Designing a nanobody against human group IID secretory phospholipase A2

The nanobody covers a patch of loops and helical segments on human group IID secretory phospholipase A2, where exposed aromatic rings and prolines lie among positively charged arginines.

Target sequence: GILNLNKMVKQVTGKMPILSYWPYGCHCGLGGRGQPKDATDWCCQTHDCCYDHLKTQGCSIYKDYYRYNFSQGNIHCSDKGSWCEQQLCACDKEVAFCLKRNLDTYQKRLRFYWRPHCRGQTPGC

Starting binder: QLQLVESGGGLVQAGGSMRLSCAASRNIRYYAVGWHRQAPGKQRELVAKIEGFIGSYADSVKGRFTISRDNTKNTVYLQMNSLKVEDTAVYYCAAYDPRNNADYWGQGTQVTVSS

In silico complex, binder last:
Amino acid sequence: GILNLNKMVKQVTGKMPILSYWPYGCHCGLGGRGQPKDATDWCCQTHDCCYDHLKTQGCSIYKDYYRYNFSQGNIHCSDKGSWCEQQLCACDKEVAFCLKRNLDTYQKRLRFYWRPHCRGQTPGC
Amino acid sequence: QLQLVESGGGLVQAGGSMRLSCAASRNIRYYAVGWHRQAPGKQRELVAKIEGFIGSYADSVKGRFTISRDNTKNTVYLQMNSLKVEDTAVYYCAAYDPRNNADYWGQGTQVTVSS
Repeated sequence: GILNLNKMVKQVTGKMPILSYWPYGCHCGLGGRGQPKDATDWCCQTHDCCYDHLKTQGCSIYKDYYRYNFSQGNIHCSDKGSWCEQQLCACDKEVAFCLKRNLDTYQKRLRFYWRPHCRGQTPGC
Repeated sequence: QLQLVESGGGLVQAGGSMRLSCAASRNIRYYAVGWHRQAPGKQRELVAKIEGFIGSYADSVKGRFTISRDNTKNTVYLQMNSLKVEDTAVYYCAAYDPRNNADYWGQGTQVTVSS
């Protein structure tokens, strides 16, 4: 669920997502349209696609709770949960590490962006 | 169709304060609302935004401007303190529904800061 995502992103990036990523650019947070602004924004576009796929498979992405372990800088998703829980954990793991490896190009100004100005072709999944 | 009407602009001396209001024609409690400004010869820039009850600000106005909302009045405010001549601009209220990103704009209110 959303609490899983927020906790994992904080553990992996060291940033509180509500302060640094929700919203950010054109695709981080609710909604998403237009060309992603940078690599961090692309992480979120890919994560949106990951969630959309799970929705088409019948997963309750906002309600499903998954278990994972964070040790030595790595995320280990439990193999004991349902398929949906395992896939949701995988989606969130990918975005958390994507955000981390793009911290060096994070742009504070994109945290403060007027989302209707997002333009260009919205990437497909 | 959502309509936004700005008020509260005018002439003020540097160092002074002014409060702008943006009245909406219907309930906007779920909308993100922003104040933008456009100085002569410059591009329009976002200066403050409120999403839910969380305000955020451009670096040029942090600590001087405060955005707030009163959902019972369908109104968003911009309190501007410690005004500088460079704050002189037409100030526009804008709002959008985060789920579809279509935005709505007021006609603007002039703020002039004199030295």

Both chains are numbered sequentially, without an antibody numbering scheme. Initially, binder His36, Leu46, Lys49, Ala94 and Tyr96 surround target Trp114, while binder Leu46, Ser56 and Ala58 lie against target Phe112. All structures and binding effects here are computed rather than measured, and may be mistaken. Each trial modifies the parent, meaning the best design so far.

Trial 1 makes Y57E in CDR2, where the tyrosine only grazes target Phe112. The replacement is predicted to be severely damaging. No reliable binding pose emerges, which the tyrosine's marginal contact does not explain.

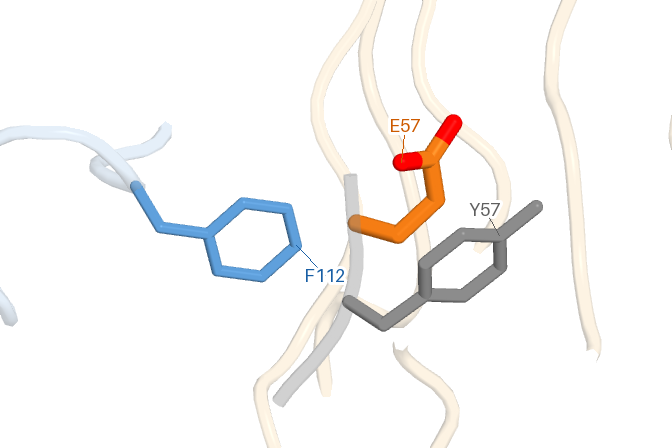
Y57E beside target Phe112, with the old side chain gray, the new one orange and target residues blue. Dashes in these pictures mark polar contacts in a single prediction; the discussion ignores those that don't recur across predictions.

Trial 2 tests S56L, changing a CDR2 serine that rests on target Phe112. This is predicted to be slightly advantageous and becomes the parent. Leucine keeps that contact and adds target Arg111, probably because its longer, nonpolar side chain reaches the arginine's hydrocarbon stem.

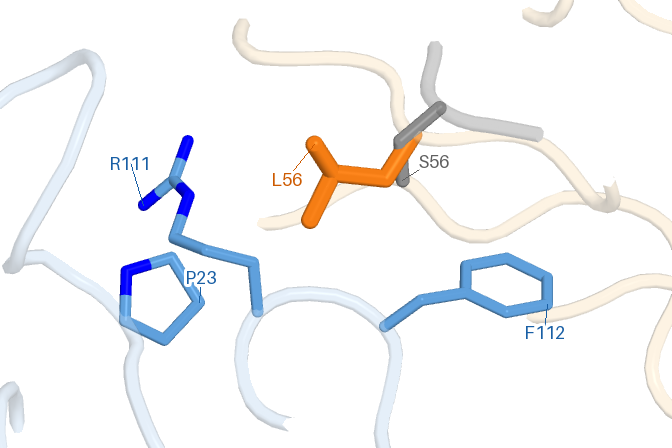
S56L with target Pro23, Arg111 and Phe112.

In trial 3, A32I/D103V replaces a CDR1 alanine that skims target Trp114 and a CDR3 aspartate lying against target Pro116. The pair is predicted to be advantageous and is carried forward. Binder Ile32 lightly touches target Trp114 and Arg115, and Val103 stays on the proline. Elsewhere, binder Leu56 reaches target Pro23 and binder Asn101 hydrogen-bonds to target Arg33, while binder Lys49 leaves the tryptophan. Branched hydrocarbons plausibly suit this ring-rich patch, though neither replacement can be credited separately.

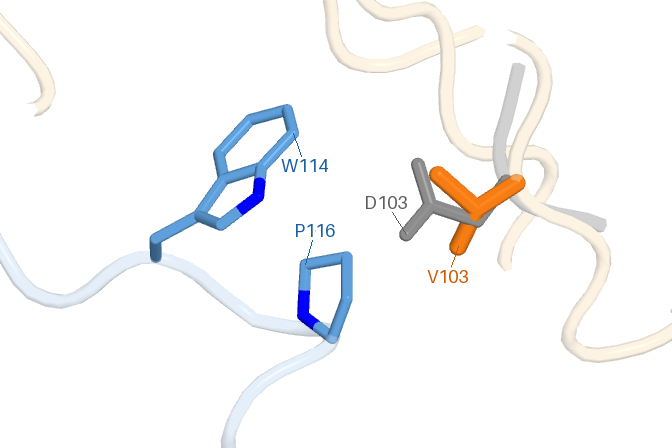
D103V with target Trp114 and Pro116.

Trial 4 combines I28F/Y57E/R99S. Binder Ile28 in CDR1 and Arg99 in CDR3 have no persistent target contact, and Tyr57 grazes target Phe112. Predicted to be advantageous, the combination becomes the parent. Phe28 remains off the interface, Glu57 still grazes the phenylalanine, and Ser99 brushes target Arg33, which loses its hydrogen bond to binder Asn101. These contacts do not explain the gain, although a less positive binder might suit an arginine-rich surface. The effect of Y57E evidently depends on the accompanying sequence.

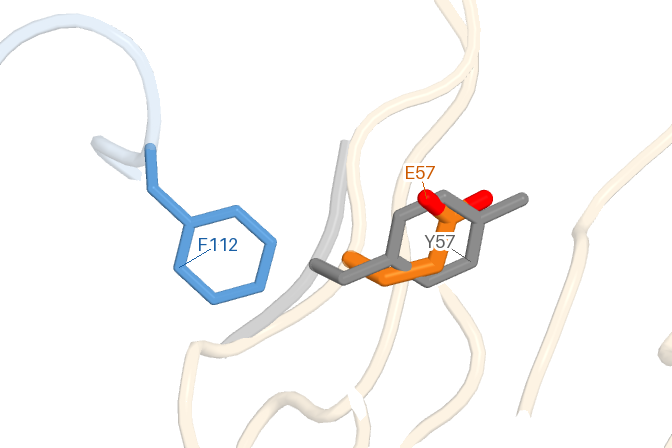
Y57E next to target Phe112.

Trial 5 introduces E57Q/Y96T. The glutamate sits at the edge of target Phe112, and the CDR3 tyrosine leans on target Arg115 and Pro116. The pair is predicted to be tolerated, with essentially no change, so the parent stays. Gln57 remains peripheral, while Thr96 meets target Trp114 and Pro116. Binder Pro98 reaches target Leu30, and binder Asn101 contacts target Pro116 and hydrogen-bonds to the Arg115 backbone. These gains may offset binder Ile54 leaving target Ile18 and Trp22.

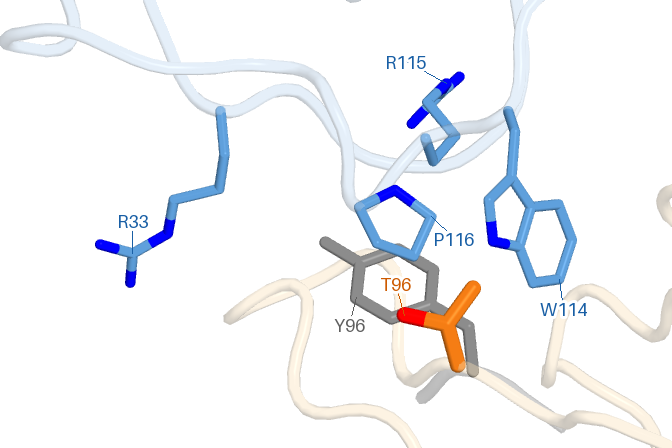
Y96T among target Arg33, Trp114, Arg115 and Pro116.

Trial 6, Y96S/V103W, changes CDR3 residues that both rest on target Pro116, with the tyrosine also on target Arg115. It is predicted to be strongly damaging. Both new residues touch the proline, and Trp103 adds target Trp114 and His117. Target Arg33 trades its contact with binder Asn101 for hydrogen bonds to Ser96 and the neighboring backbone. Added contacts need not mean a better fit: the bulky tryptophan may displace a loop that has lost its tyrosine's support.

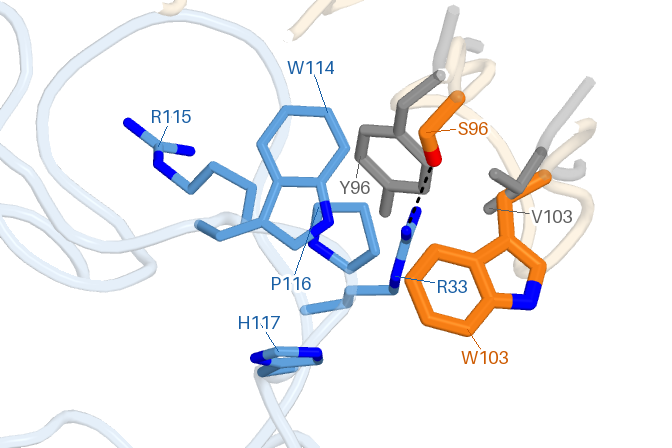
Y96S/V103W with target Arg33, Trp114, Arg115, Pro116 and His117.

For trial 7, V33Y/N100Y alters a CDR1 valine and a CDR3 asparagine in glancing contact with target Trp114 and Arg33, respectively. The replacements are predicted to be tolerated but bring no gain and are not kept. Tyr33 remains marginal and Tyr100 finds no lasting partner. Binder Phe53 takes over from Ile54 on target Trp22, target Ile18 loses Ile54, and binder Asp59 forms a salt bridge with target Lys108, possibly an even exchange.

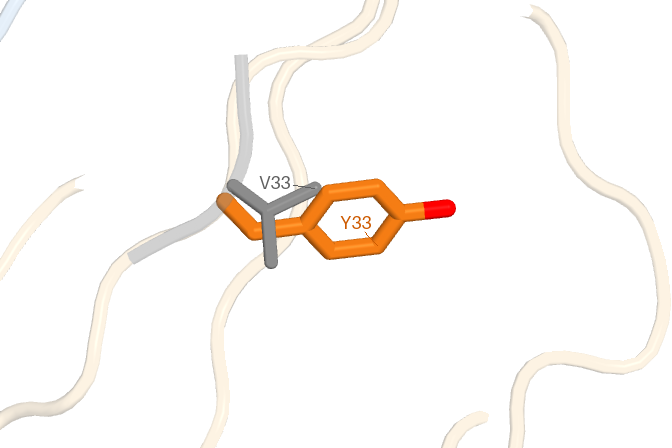
V33Y, with no target residue near enough to draw.

Trial 8 makes L56D/N100L. The leucine lies against target Pro23, Arg111 and Phe112, and the asparagine brushes target Arg33. This variant is predicted to be damaging. Asp56 forms a salt bridge with Arg111 but loses the proline, and Leu100 makes no stable contact. Binder Lys49 loses its hydrogen bond to the target Tyr113 backbone and sits near the like-charged Arg111. The new ion pair probably cannot repay the lost packing and hydrogen bonding.

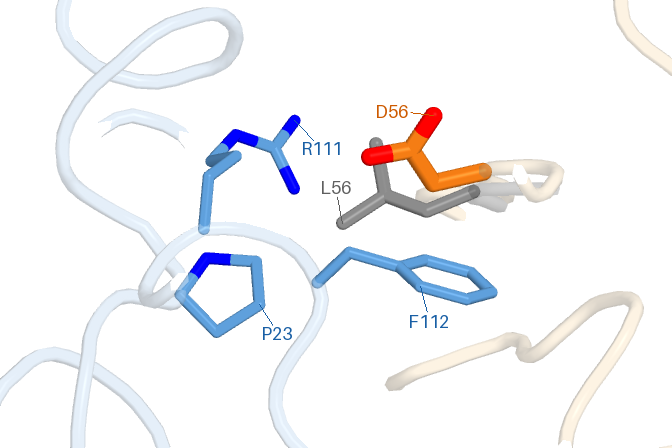
L56D with target Pro23, Arg111 and Phe112.

Trial 9 applies E51S/E57K/P98V. Binder Glu51 in CDR2 touches target Pro23 and forms a salt bridge with target Arg115. Glu57 grazes target Phe112, and Pro98 skims target Gly31 and Arg33. Together, the replacements are predicted to be severely damaging. The binder cannot be placed reliably, perhaps because removing two acids and adding a lysine works against the target's positive charge.

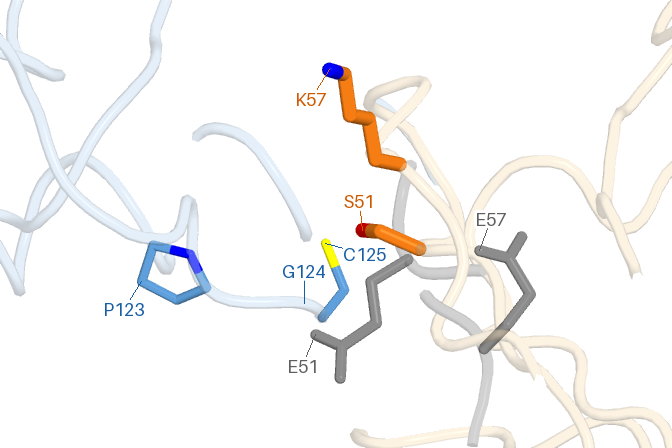
E51S/E57K, with the parent overlaid on the new pose near target Pro123, Gly124 and Cys125.

In trial 10, E57Y/S99R restores the starting residues at positions lightly touching target Phe112 and Arg33. The reversal is predicted to be damaging. Tyr57 stays peripheral, and the backbones of binder Pro98 and Arg99 hydrogen-bond to target Arg33, but binder Ile54 and Leu56 lose target Trp22 and Arg111, respectively. Since Phe28 remains, I28F alone seems insufficient to explain trial 4.

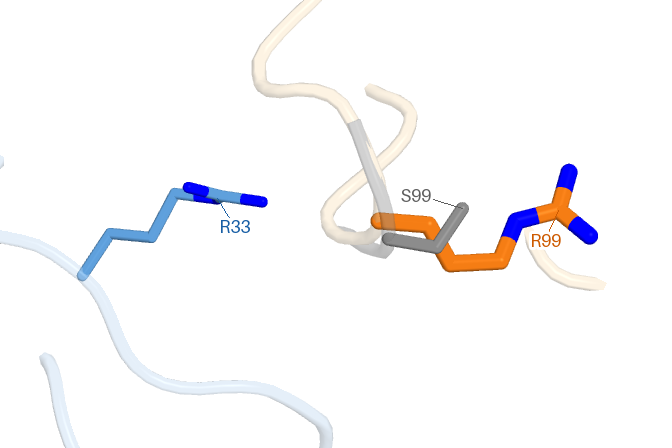
S99R beside target Arg33.

Trial 11 tests L56A alone, at the leucine spanning target Pro23, Arg111 and Phe112. Alanine is predicted to be damaging here. It retains only Phe112, suggesting, as in trial 2, that this position needs enough reach to cover the patch.

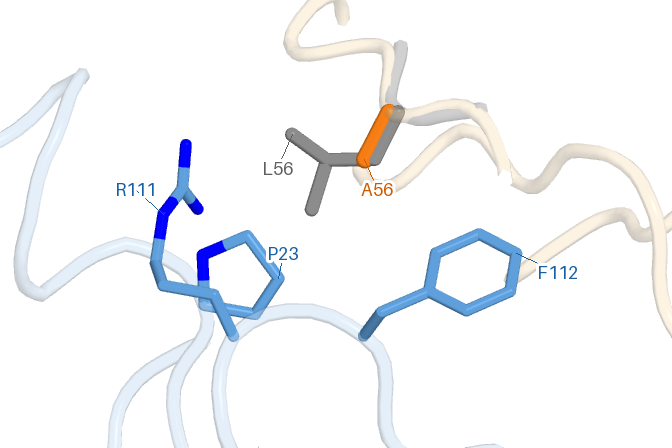
L56A with target Pro23, Arg111 and Phe112.

Trial 12 combines K49V/E51Q/P98T. The CDR2 lysine rests on target Phe112 and hydrogen-bonds to the backbone of target Arg111 and Tyr113. The glutamate meets target Pro23 and Arg115, and the proline skims target Gly31 and Arg33. The set is predicted to be highly damaging. No dependable pose results, plausibly because valine cannot donate the lysine's hydrogen bonds and glutamine cannot form a salt bridge.

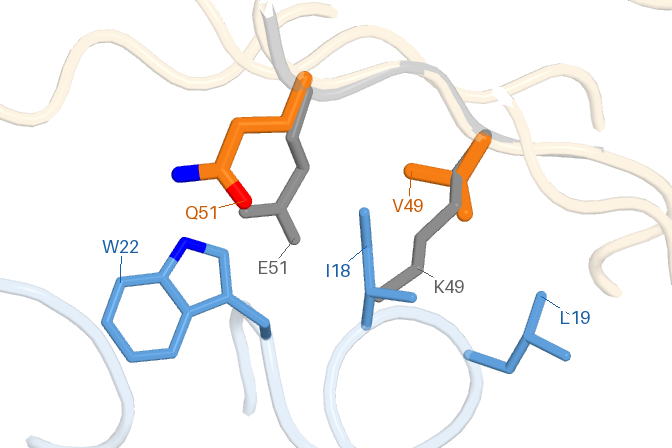
K49V/E51Q, with the parent overlaid on the new pose near target Ile18, Leu19 and Trp22.

Trial 13, E51S/E57K, replaces the glutamate paired with target Arg115 and the one grazing target Phe112. It is predicted to be severely damaging. The pose is again uncertain, so the loss in trial 9 does not require P98V, and charge remains a likely cause.

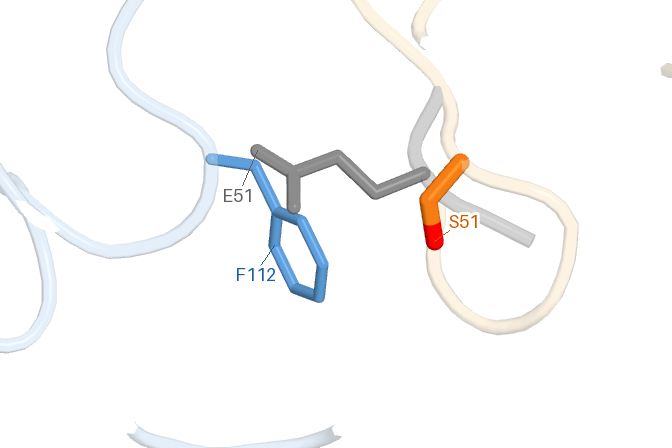
E51S, with the parent overlaid on the new pose near target Phe112.

Trial 14 makes E51S/E57Q at those same glutamates, beside target Arg115 and Phe112. This too is predicted to be strongly damaging. Ser51 has no lasting contact and Gln57 stays marginal, while binder Ile32, Ile54 and Leu56 lose target Arg115, Trp22 and Pro23, respectively. Because E57Q is tolerated in trial 5, the missing Glu51 salt bridge is the likelier cause, although E51S is never tested alone.

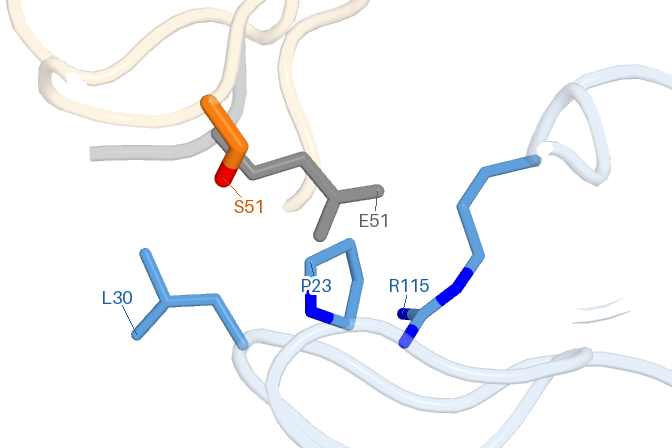
E51S with target Pro23, Leu30 and Arg115.

Trial 15 introduces L56Q/A94Y/N101W. The leucine covers target Pro23, Arg111 and Phe112, while in CDR3 the alanine sits against target Trp114 and the asparagine against target Arg33. The combination is predicted to be very damaging. It yields no trustworthy pose. Crowding by the large rings or polarity at position 56 could be responsible, but their effects cannot be separated.

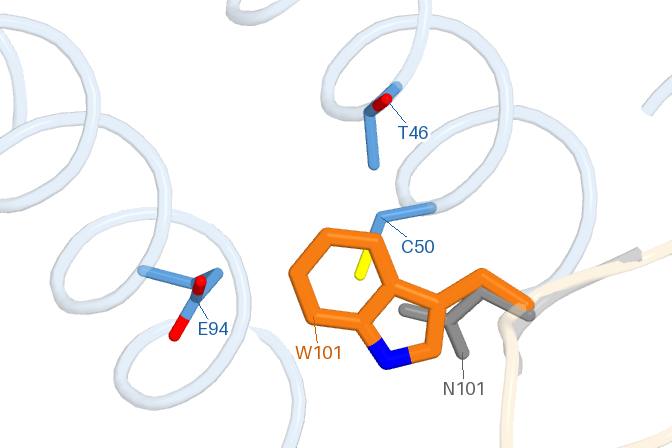
N101W, with the parent overlaid on the new pose near target Thr46, Cys50 and Glu94.

The best design is the one from trial 4, carrying I28F/A32I/S56L/Y57E/R99S/D103V. It is predicted to be far better than the start, with moderate confidence in its modelled interface.

Final binder: QLQLVESGGGLVQAGGSMRLSCAASRNFRYYIVGWHRQAPGKQRELVAKIEGFIGLEADSVKGRFTISRDNTKNTVYLQMNSLKVEDTAVYYCAAYDPSNNAVYWGQGTQVTVSS

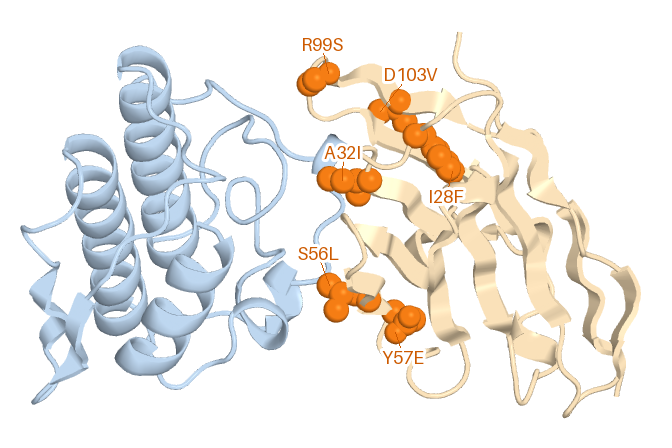
The final complex, with the target pale blue, the binder pale orange and side chains differing from the start as orange spheres.

The predictions favor a binder that covers this target's rings with nonpolar side chains and complements its positive charge. In CDR2, that means leucine at 56 across target Pro23, Arg111 and Phe112, glutamate at 51 paired with target Arg115, and lysine at 49 bonding to the target backbone. Binder Ile32, His36, Leu46 and the small Ala94 enclose target Trp114, while binder Tyr96 and Val103 cover target Pro116. Of these positions, only 56 is tested in isolation. The predictions disfavor a short or acidic residue at 56, combinations that remove Glu51 or make the binder more positive, and combinations that place large aromatic rings at 94, 101 or 103.